The starting design was a 112-residue nanobody (VHH) modeled against an SCP2 domain-containing protein from Ectobacillus. All structures and outcomes described here came from computation, not from binding measurements. Residues are numbered sequentially along each chain, not by an antibody scheme.

Target sequence: MISLLQSFAMHAQGQEHLKPLLPKQERAVSFRFGGESCTIRLSQQGITVSEGEESVEVVTVQQEEDLQKLLAGAVRMQPLLRRKGMVYTGTYRTLLLLESLFYVSQPLEQGA

Starting binder: EVQLVESGGGLVQAGGSLRLSCVASGIISSLNFMAWYRQPPGNERDWVATILGDFTIYADSVKGRFTVSRDNAKNTLYLQMNSLEPEDTATYYCWDQDRNIWGQGTLVTVSS

Predicted starting complex, target first:
């Protein structure tokens, strides 16, 4: 899980179309899967991932494949939440940030 | 400027194999977040597979039959397609998610 999120973070820092979505003030979100935890930190200054649960805003992942597909832009977060593939505890503002971040990871539909 | 060029498409019998190549031109440091999509005739573009760092992620319809790999020394992303079916007939596109650019596509036709 942590290496998957680290790969995403490294990629996302280079994506120009994601930068406007990132907050100026850092926001931290922790992810849990199978007893493993890590924390992603999001800001316009960068995206970092560290081991451990360091945020009160937590995404619990039931299947790592669902996280993989979410990060690839192949599925949206809201259906995963409704089907309990993911469970989120935290503020709605942070949930909207996560959903926007992962939705824009999809290819743009214009002309390609 | 970075451009992507797909090749390796063609006509193949059902059950056969093809390997597609996507060559990135220009200066890029790595192919860390790339994807294959396909567009069947008269249909929308469908996600096929994604490489994200060391992870490969596949659509359910191709899992076990298709394999994505990369050769960073050659700036090339590959799609190995085995056990091809007529339903795999499509124009295949590679996509660089880091830079949000598409290739021109390569046509694969699978006859029964």

The binder's CDR2 residues Leu52 and Phe55 lay along the target's first helix, from Ser3 to Phe8, while Thr50 and Ile57 met target Ala72 and Gln68. Phe33 of CDR1 rested against target Phe8, His11 and Ala72. In CDR3, Gln97 and Asp98 hydrogen-bonded to the target's Ser105 backbone and His11, respectively. Binder Tyr37, Trp95 and Trp102 gathered around target Pro107, and framework Asp60 and Lys63 formed salt bridges with target Lys69 and Glu65. This design was the first reference, the standard against which a variant was compared.

## Round 1: position 57

Leucine in place of Ile57 was predicted to make the binder bind better, and was carried forward. Both isomers packed against target Gln68, while binder Gln97 lost its packing on target Ser105, so the contacts did not explain the gain.

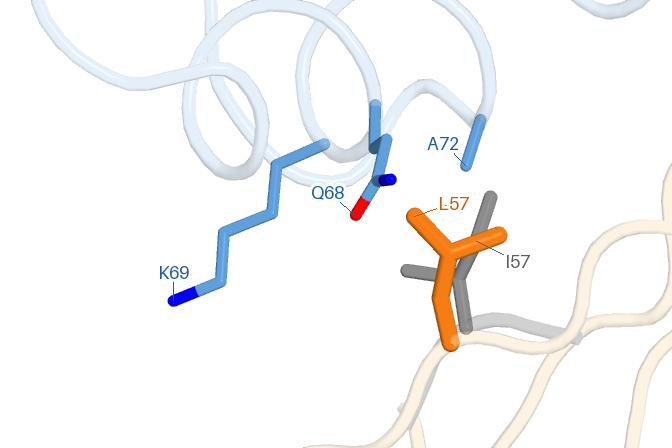
Leucine in place of Ile57 near target Gln68, Lys69 and Ala72, with the old side chain gray, the new one orange and target residues blue. Throughout, dashed lines are the polar contacts of just the one model drawn; a bond that most other predictions lack is treated as absent in the text.

## Round 2: position 33

Modeling suggested that, with valine in place of Phe33, the binder lost much of its affinity. The ring had lain against target His11 and Ala72, and the variant could not be placed reliably. Valine was probably too short to span that space, and phenylalanine stayed.

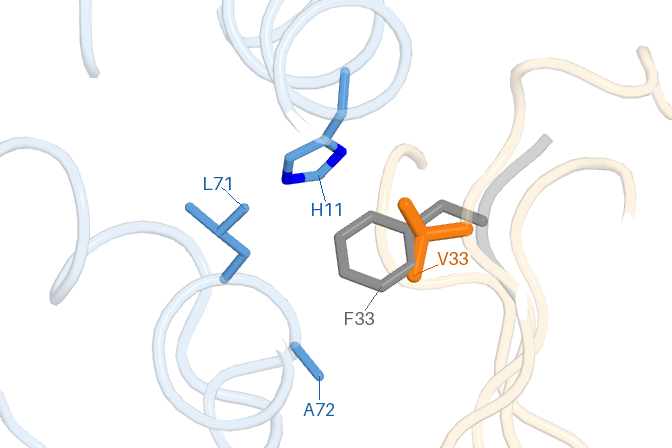
Valine in place of Phe33, overlaid on the earlier pose, with target His11, Leu71 and Ala72.

## Round 3: position 97

Relative to the reference, leucine in place of Gln97 greatly weakened the predicted association and was dropped. In the reference model, glutamine hydrogen-bonded to the backbone of target Ala72. A leucine side chain cannot do so, which may be why no dependable pose emerged.

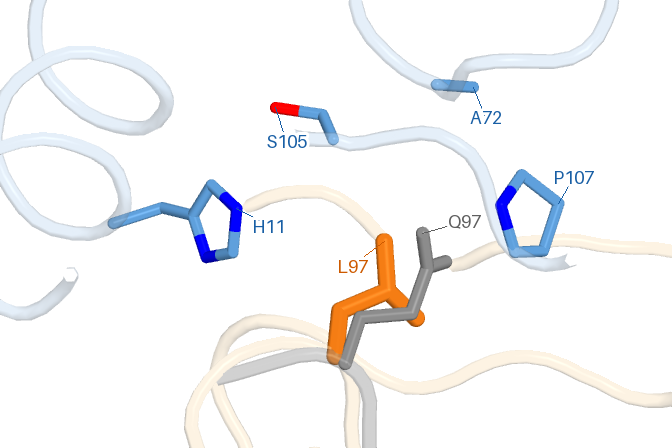
Leucine in place of Gln97, overlaid on the earlier pose, with target His11, Ala72, Ser105 and Pro107.

## Round 4: position 57

Within the binder, phenylalanine in place of Leu57 sharply decreased the computed affinity. Leucine had packed against target Gln68, whereas the variant's binding mode was uncertain, leaving no contacts to explain the loss. Leucine remained.

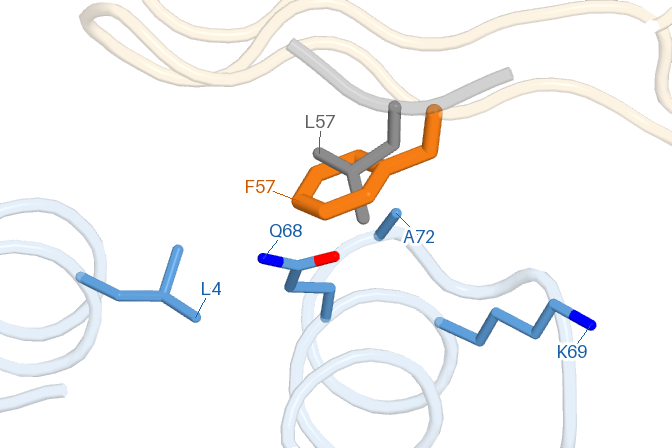
Phenylalanine in place of Leu57, with target Leu4, Gln68, Lys69 and Ala72.

## Round 5: positions 52, 95 and 100

Arginine in place of Leu52, tyrosine in place of Trp95 and glycine in place of Asn100 were together predicted to make binding far worse, with no credible pose. Leu52 had contacted target Leu4, Ser7 and Phe8, Trp95 had covered Gln106 and Pro107, and Asn100 had only grazed Gln110. A charge on the largely hydrophobic patch at Leu4 and Phe8 was a plausible cost, but no mutation was isolated. All were discarded.

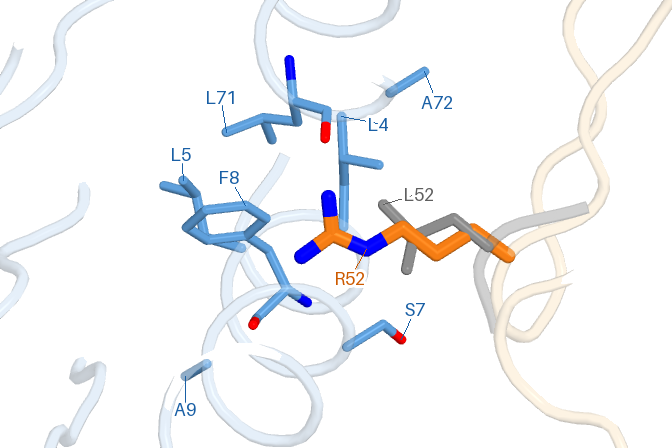
Arginine in place of Leu52, overlaid on the earlier pose, with target Leu4, Ser7, Phe8, Leu71 and Ala72.

## Round 6: position 55

With histidine in place of Phe55, modeling suggested that the binder gained affinity. Histidine preserved the packing on target Ser3 and Leu4 and added hydrogen bonds to Ser3 and the Leu4 backbone. A ring with polar nitrogens apparently suited the start of this helix, even though binder Phe33 and Thr50 lost contact with target Ala72. The variant became the reference.

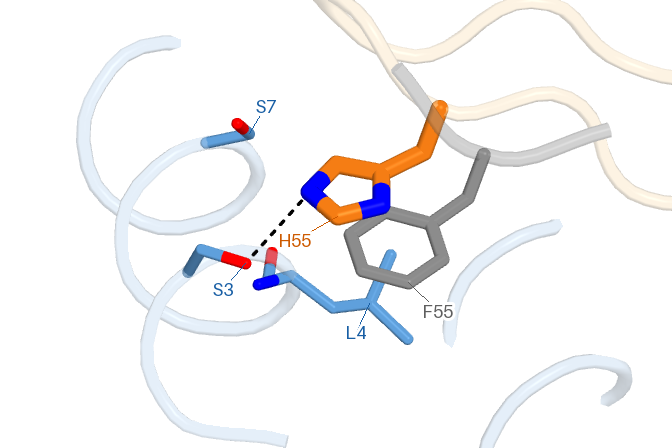
Histidine in place of Phe55, with target Ser3, Leu4 and Ser7.

## Round 7: position 100

Compared with the reference, arginine in place of Asn100 strengthened the modeled association and was retained. Asparagine had packed on target Leu108, and the longer arginine reached His17 as well. Binder Trp95 also gained contact with Leu108, and Thr50 returned to target Ala72. The broader packing may have outweighed the backbone hydrogen bonds lost at binder Gln97 and Asp98.

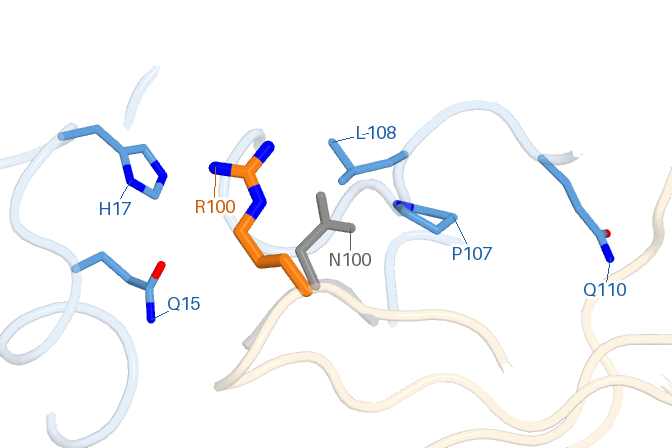
Arginine in place of Asn100, with target Gln15, His17, Pro107, Leu108 and Gln110.

## Round 8: position 97

Arginine in place of Gln97 markedly decreased the binder's predicted affinity. Glutamine had hydrogen-bonded to the target's Val104 backbone and packed on Ser105. Arginine kept that packing and bonded instead to Gln15 and Ser105, while binder Trp95 lost contact with target Leu108. These changes did not readily account for so large a decline. Glutamine was kept.

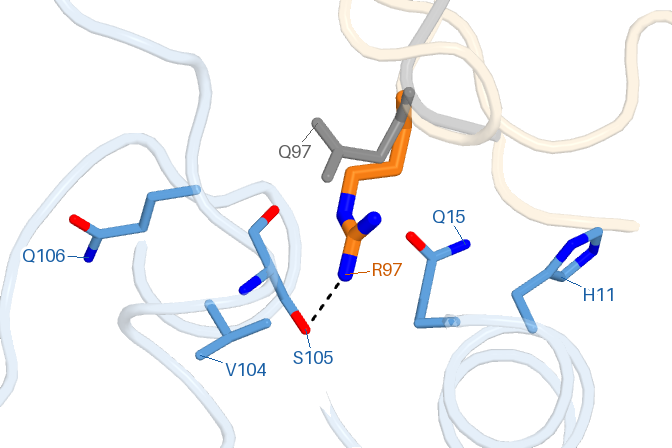
Arginine in place of Gln97, with target His11, Gln15, Val104 and Ser105.

## Round 9: position 50

Serine in place of Thr50 was expected to make the binder bind worse and was not adopted. Threonine had packed on target Ala72, which serine, lacking the methyl group, scarcely reached. Binder Trp47 also lost Ala72, and Leu52 shifted from target Ser7 and Phe8 to Leu71, suggesting that the methyl helped seat the neighboring residues.

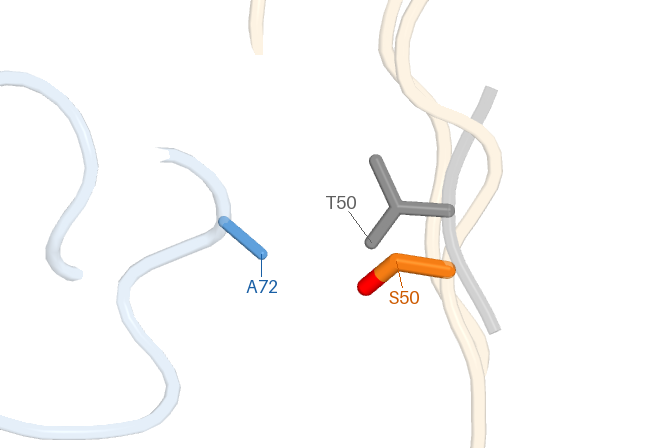
Serine in place of Thr50, with target Ala72.

## Round 10: position 100

Modeling indicated that, with phenylalanine in place of Arg100, the binder lost a great deal of affinity. The ring still met target His17 but no longer Leu108, and binder Trp102 lost its hydrogen bond to the Leu108 backbone and its packing on Gln110. A rigid, nonpolar side chain seemed a poor match for these target loops, so arginine stayed.

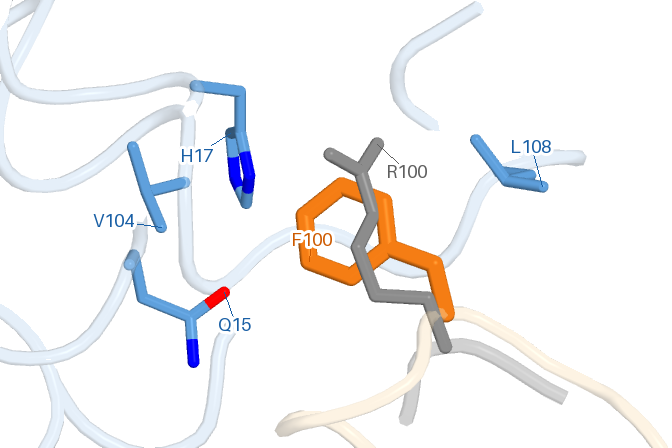
Phenylalanine in place of Arg100, with target Gln15, His17, Val104 and Leu108.

## Round 11: position 57

Relative to the current reference, phenylalanine in place of Leu57 left the predicted association essentially unaltered, and leucine was kept. The ring retained leucine's contacts with target Leu4 and Gln68 and added Ala72, which binder Thr50 lost. The same mutation had fared far worse in round 4, before His55 and Arg100 were present, so its effect appeared to depend on the background.

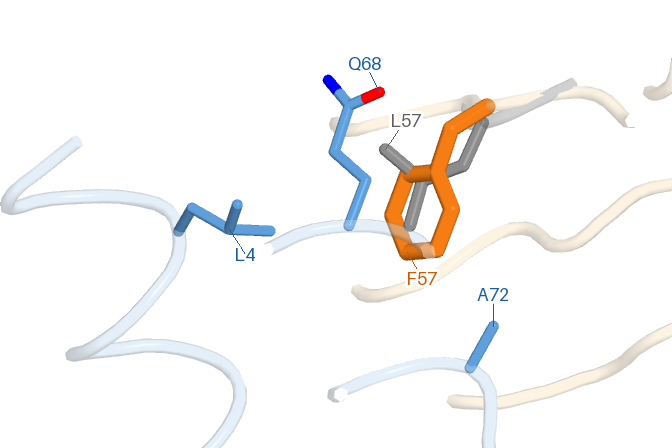
Phenylalanine in place of Leu57, with target Leu4, Gln68 and Ala72.

## Round 12: positions 52, 57 and 98

Tyrosine in place of Leu52, asparagine in place of Leu57 and valine in place of Asp98 together steeply decreased the computed affinity, and the complex could not be modeled with confidence. The leucines had covered target Leu4, Ser7, Phe8 and Gln68, and the aspartate had hydrogen-bonded to His11. Added bulk, reduced hydrophobicity or the missing bond could each have contributed. None of the mutations was kept.

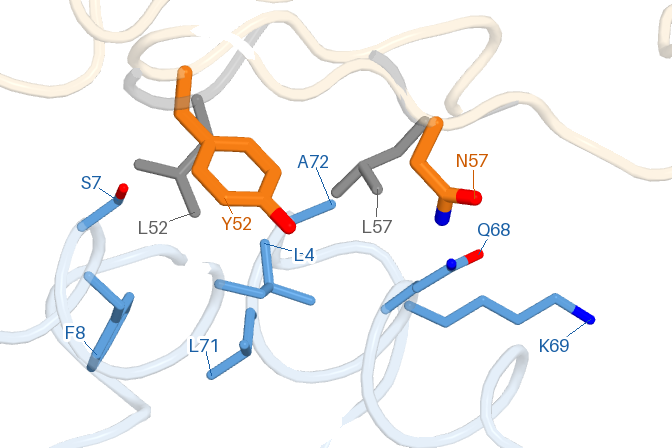
Tyrosine in place of Leu52 and asparagine in place of Leu57, overlaid on the earlier pose, with target Leu4, Ser7, Phe8 and Gln68.

## Round 13: positions 54, 97 and 98

Glutamate in place of Asp54, arginine in place of Gln97 and serine in place of Asp98 were predicted to leave binding about the same, and the reference stood. Asp54 had lacked a stable contact, and glutamate merely brushed target Ser7. Arg97 left the target's Val104 and Ser105 to pack on His11 and bond to the Leu71 and Ala72 backbone, while Ser98 lost aspartate's hydrogen bond to His11. The accompanying mutations evidently offset the penalty seen for arginine alone, perhaps by allowing this different orientation.

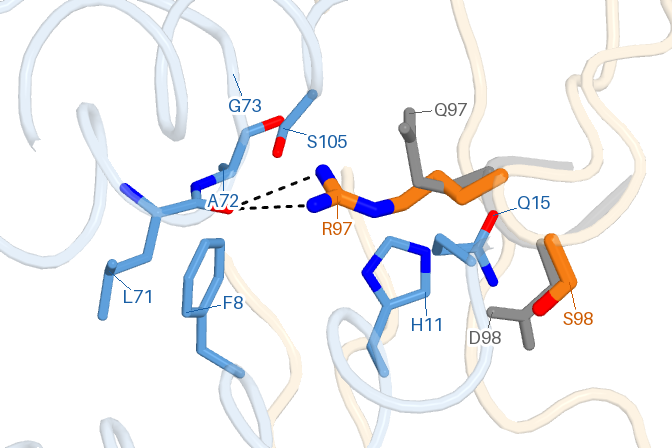
Arginine in place of Gln97 and serine in place of Asp98, with target His11, Gln15, Leu71 and Ala72.

## Round 14: position 97

With asparagine in place of Gln97, the models suggested that the binder gained affinity, and this variant became the reference. The shorter amide maintained the hydrogen bond to the target's Val104 backbone but gave up packing on Ser105. Binder Trp47, Thr50 and Leu57 also lost some packing, so the contacts left the improvement unexplained.

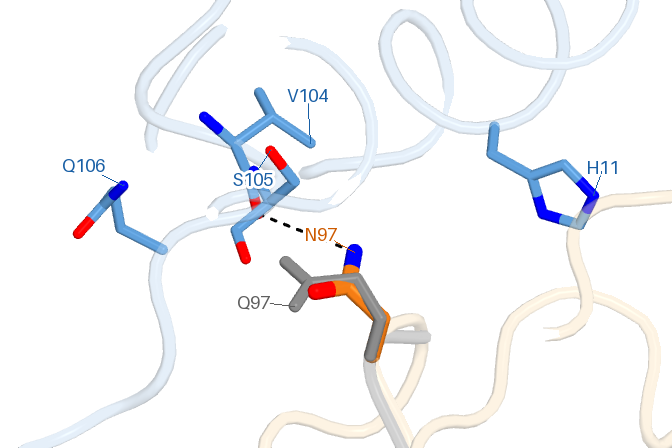
Asparagine in place of Gln97, with target His11, Val104, Ser105 and Gln106.

## Round 15: position 33

Against the reference, leucine in place of Phe33 did not appreciably alter the predicted association and was not carried forward. Leucine kept the ring's contacts with target His11 and Ser105 but lost Phe8, while binder Asn97 gained a hydrogen bond to His11. Given the earlier valine result, reach may have mattered more here than aromaticity, although the backgrounds differed.

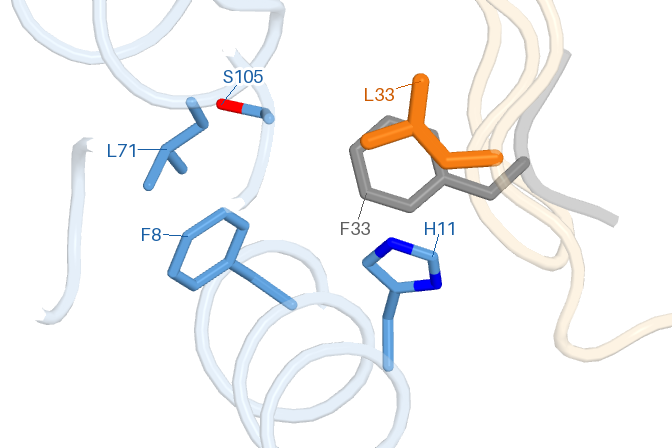
Leucine in place of Phe33, with target Phe8, His11, Leu71 and Ser105.

## Round 16: positions 29, 52 and 57

Within the binder, aspartate in place of Ser29 and isoleucine in place of both Leu52 and Leu57 increased the predicted affinity, and all were retained. Position 29 had no persistent target contact before or after. Ile52 kept target Leu4, Ser7 and Phe8 and exchanged His11 for Leu71. Ile57, the starting residue restored, added Ala72 to its Gln68 contact, and Thr50 regained Ala72. Closer hydrophobic packing was a plausible cause, but no single mutation could be credited.

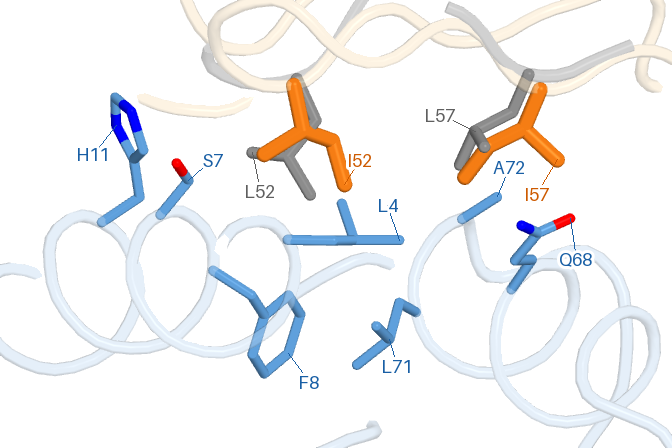
Isoleucine in place of Leu52 and Leu57, with target Leu4, Ser7, Phe8, Gln68, Leu71 and Ala72.

## Round 17: positions 33, 52 and 98

Leucine in place of Phe33, glutamine in place of Ile52 and tryptophan in place of Asp98 were predicted to make the binder bind far worse, and the set was dropped. No reliable pose was found. Phe33 and Ile52 had shared target Phe8, and Asp98 had bonded to and packed on His11. Because Leu33 alone had been tolerated, the polar glutamine or bulky tryptophan seemed the likelier cause.

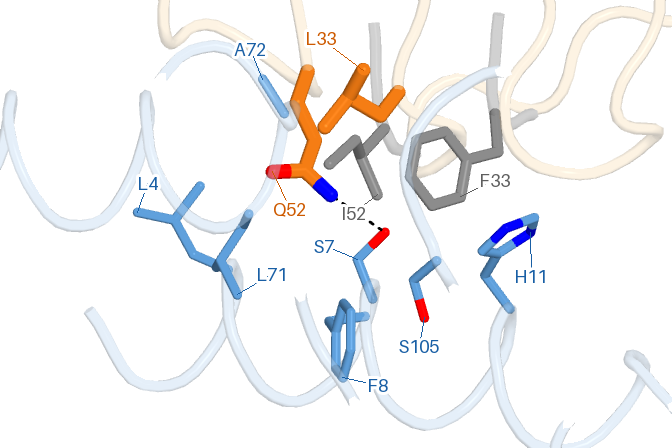
Glutamine in place of Ile52 and leucine in place of Phe33, overlaid on the earlier pose, with target Leu4, Phe8, His11, Leu71 and Ser105.

## The resulting design

The best design overall came from round 16. It differed from the start by Asp29, Ile52, His55, Asn97 and Arg100, had a confidently modeled interface, and was predicted to bind far better.

Final binder: EVQLVESGGGLVQAGGSLRLSCVASGIIDSLNFMAWYRQPPGNERDWVATIIGDHTIYADSVKGRFTVSRDNAKNTLYLQMNSLEPEDTATYYCWDNDRRIWGQGTLVTVSS

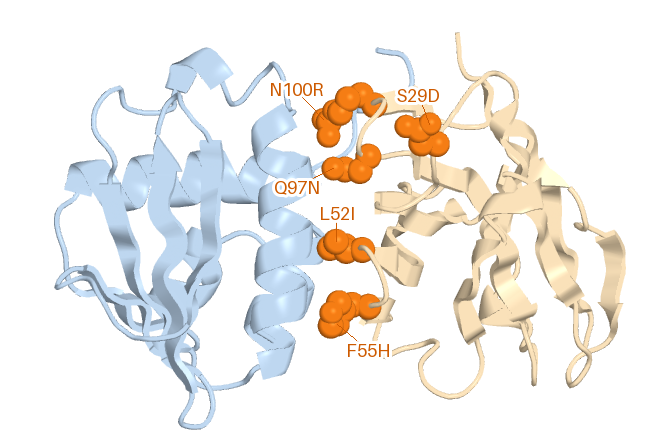
The whole final complex, with the target pale blue, the binder pale orange and side chains that differ from the start as orange spheres.

The predictions favored hydrophobic binder residues over the target's Leu4, Phe8, Leu71 and Ala72: phenylalanine or leucine at 33, leucine or isoleucine at 52 and 57, and the methyl-bearing threonine at 50. Around this patch they favored hydrogen-bonding side chains. In the final model, binder His55 bonded to target Ser3 and the Leu4 backbone, Asn97 to the Val104 backbone, Asp98 to His11, and Arg100 to the Val104 and Gln106 backbone. The binder's Tyr37, Trp95 and Trp102 around target Pro107, and the salt bridges from Asp60 and Lys63, persisted but were never tested individually.

The predictions disfavored valine at 33, serine at 50, leucine at 97 and phenylalanine at 100. Phenylalanine at 57 and arginine at 97 were neutral at best and very costly in other contexts. Arginine, tyrosine and glutamine at 52 each appeared only in combinations predicted to bind far worse, so the safer choice there was a medium-sized aliphatic side chain.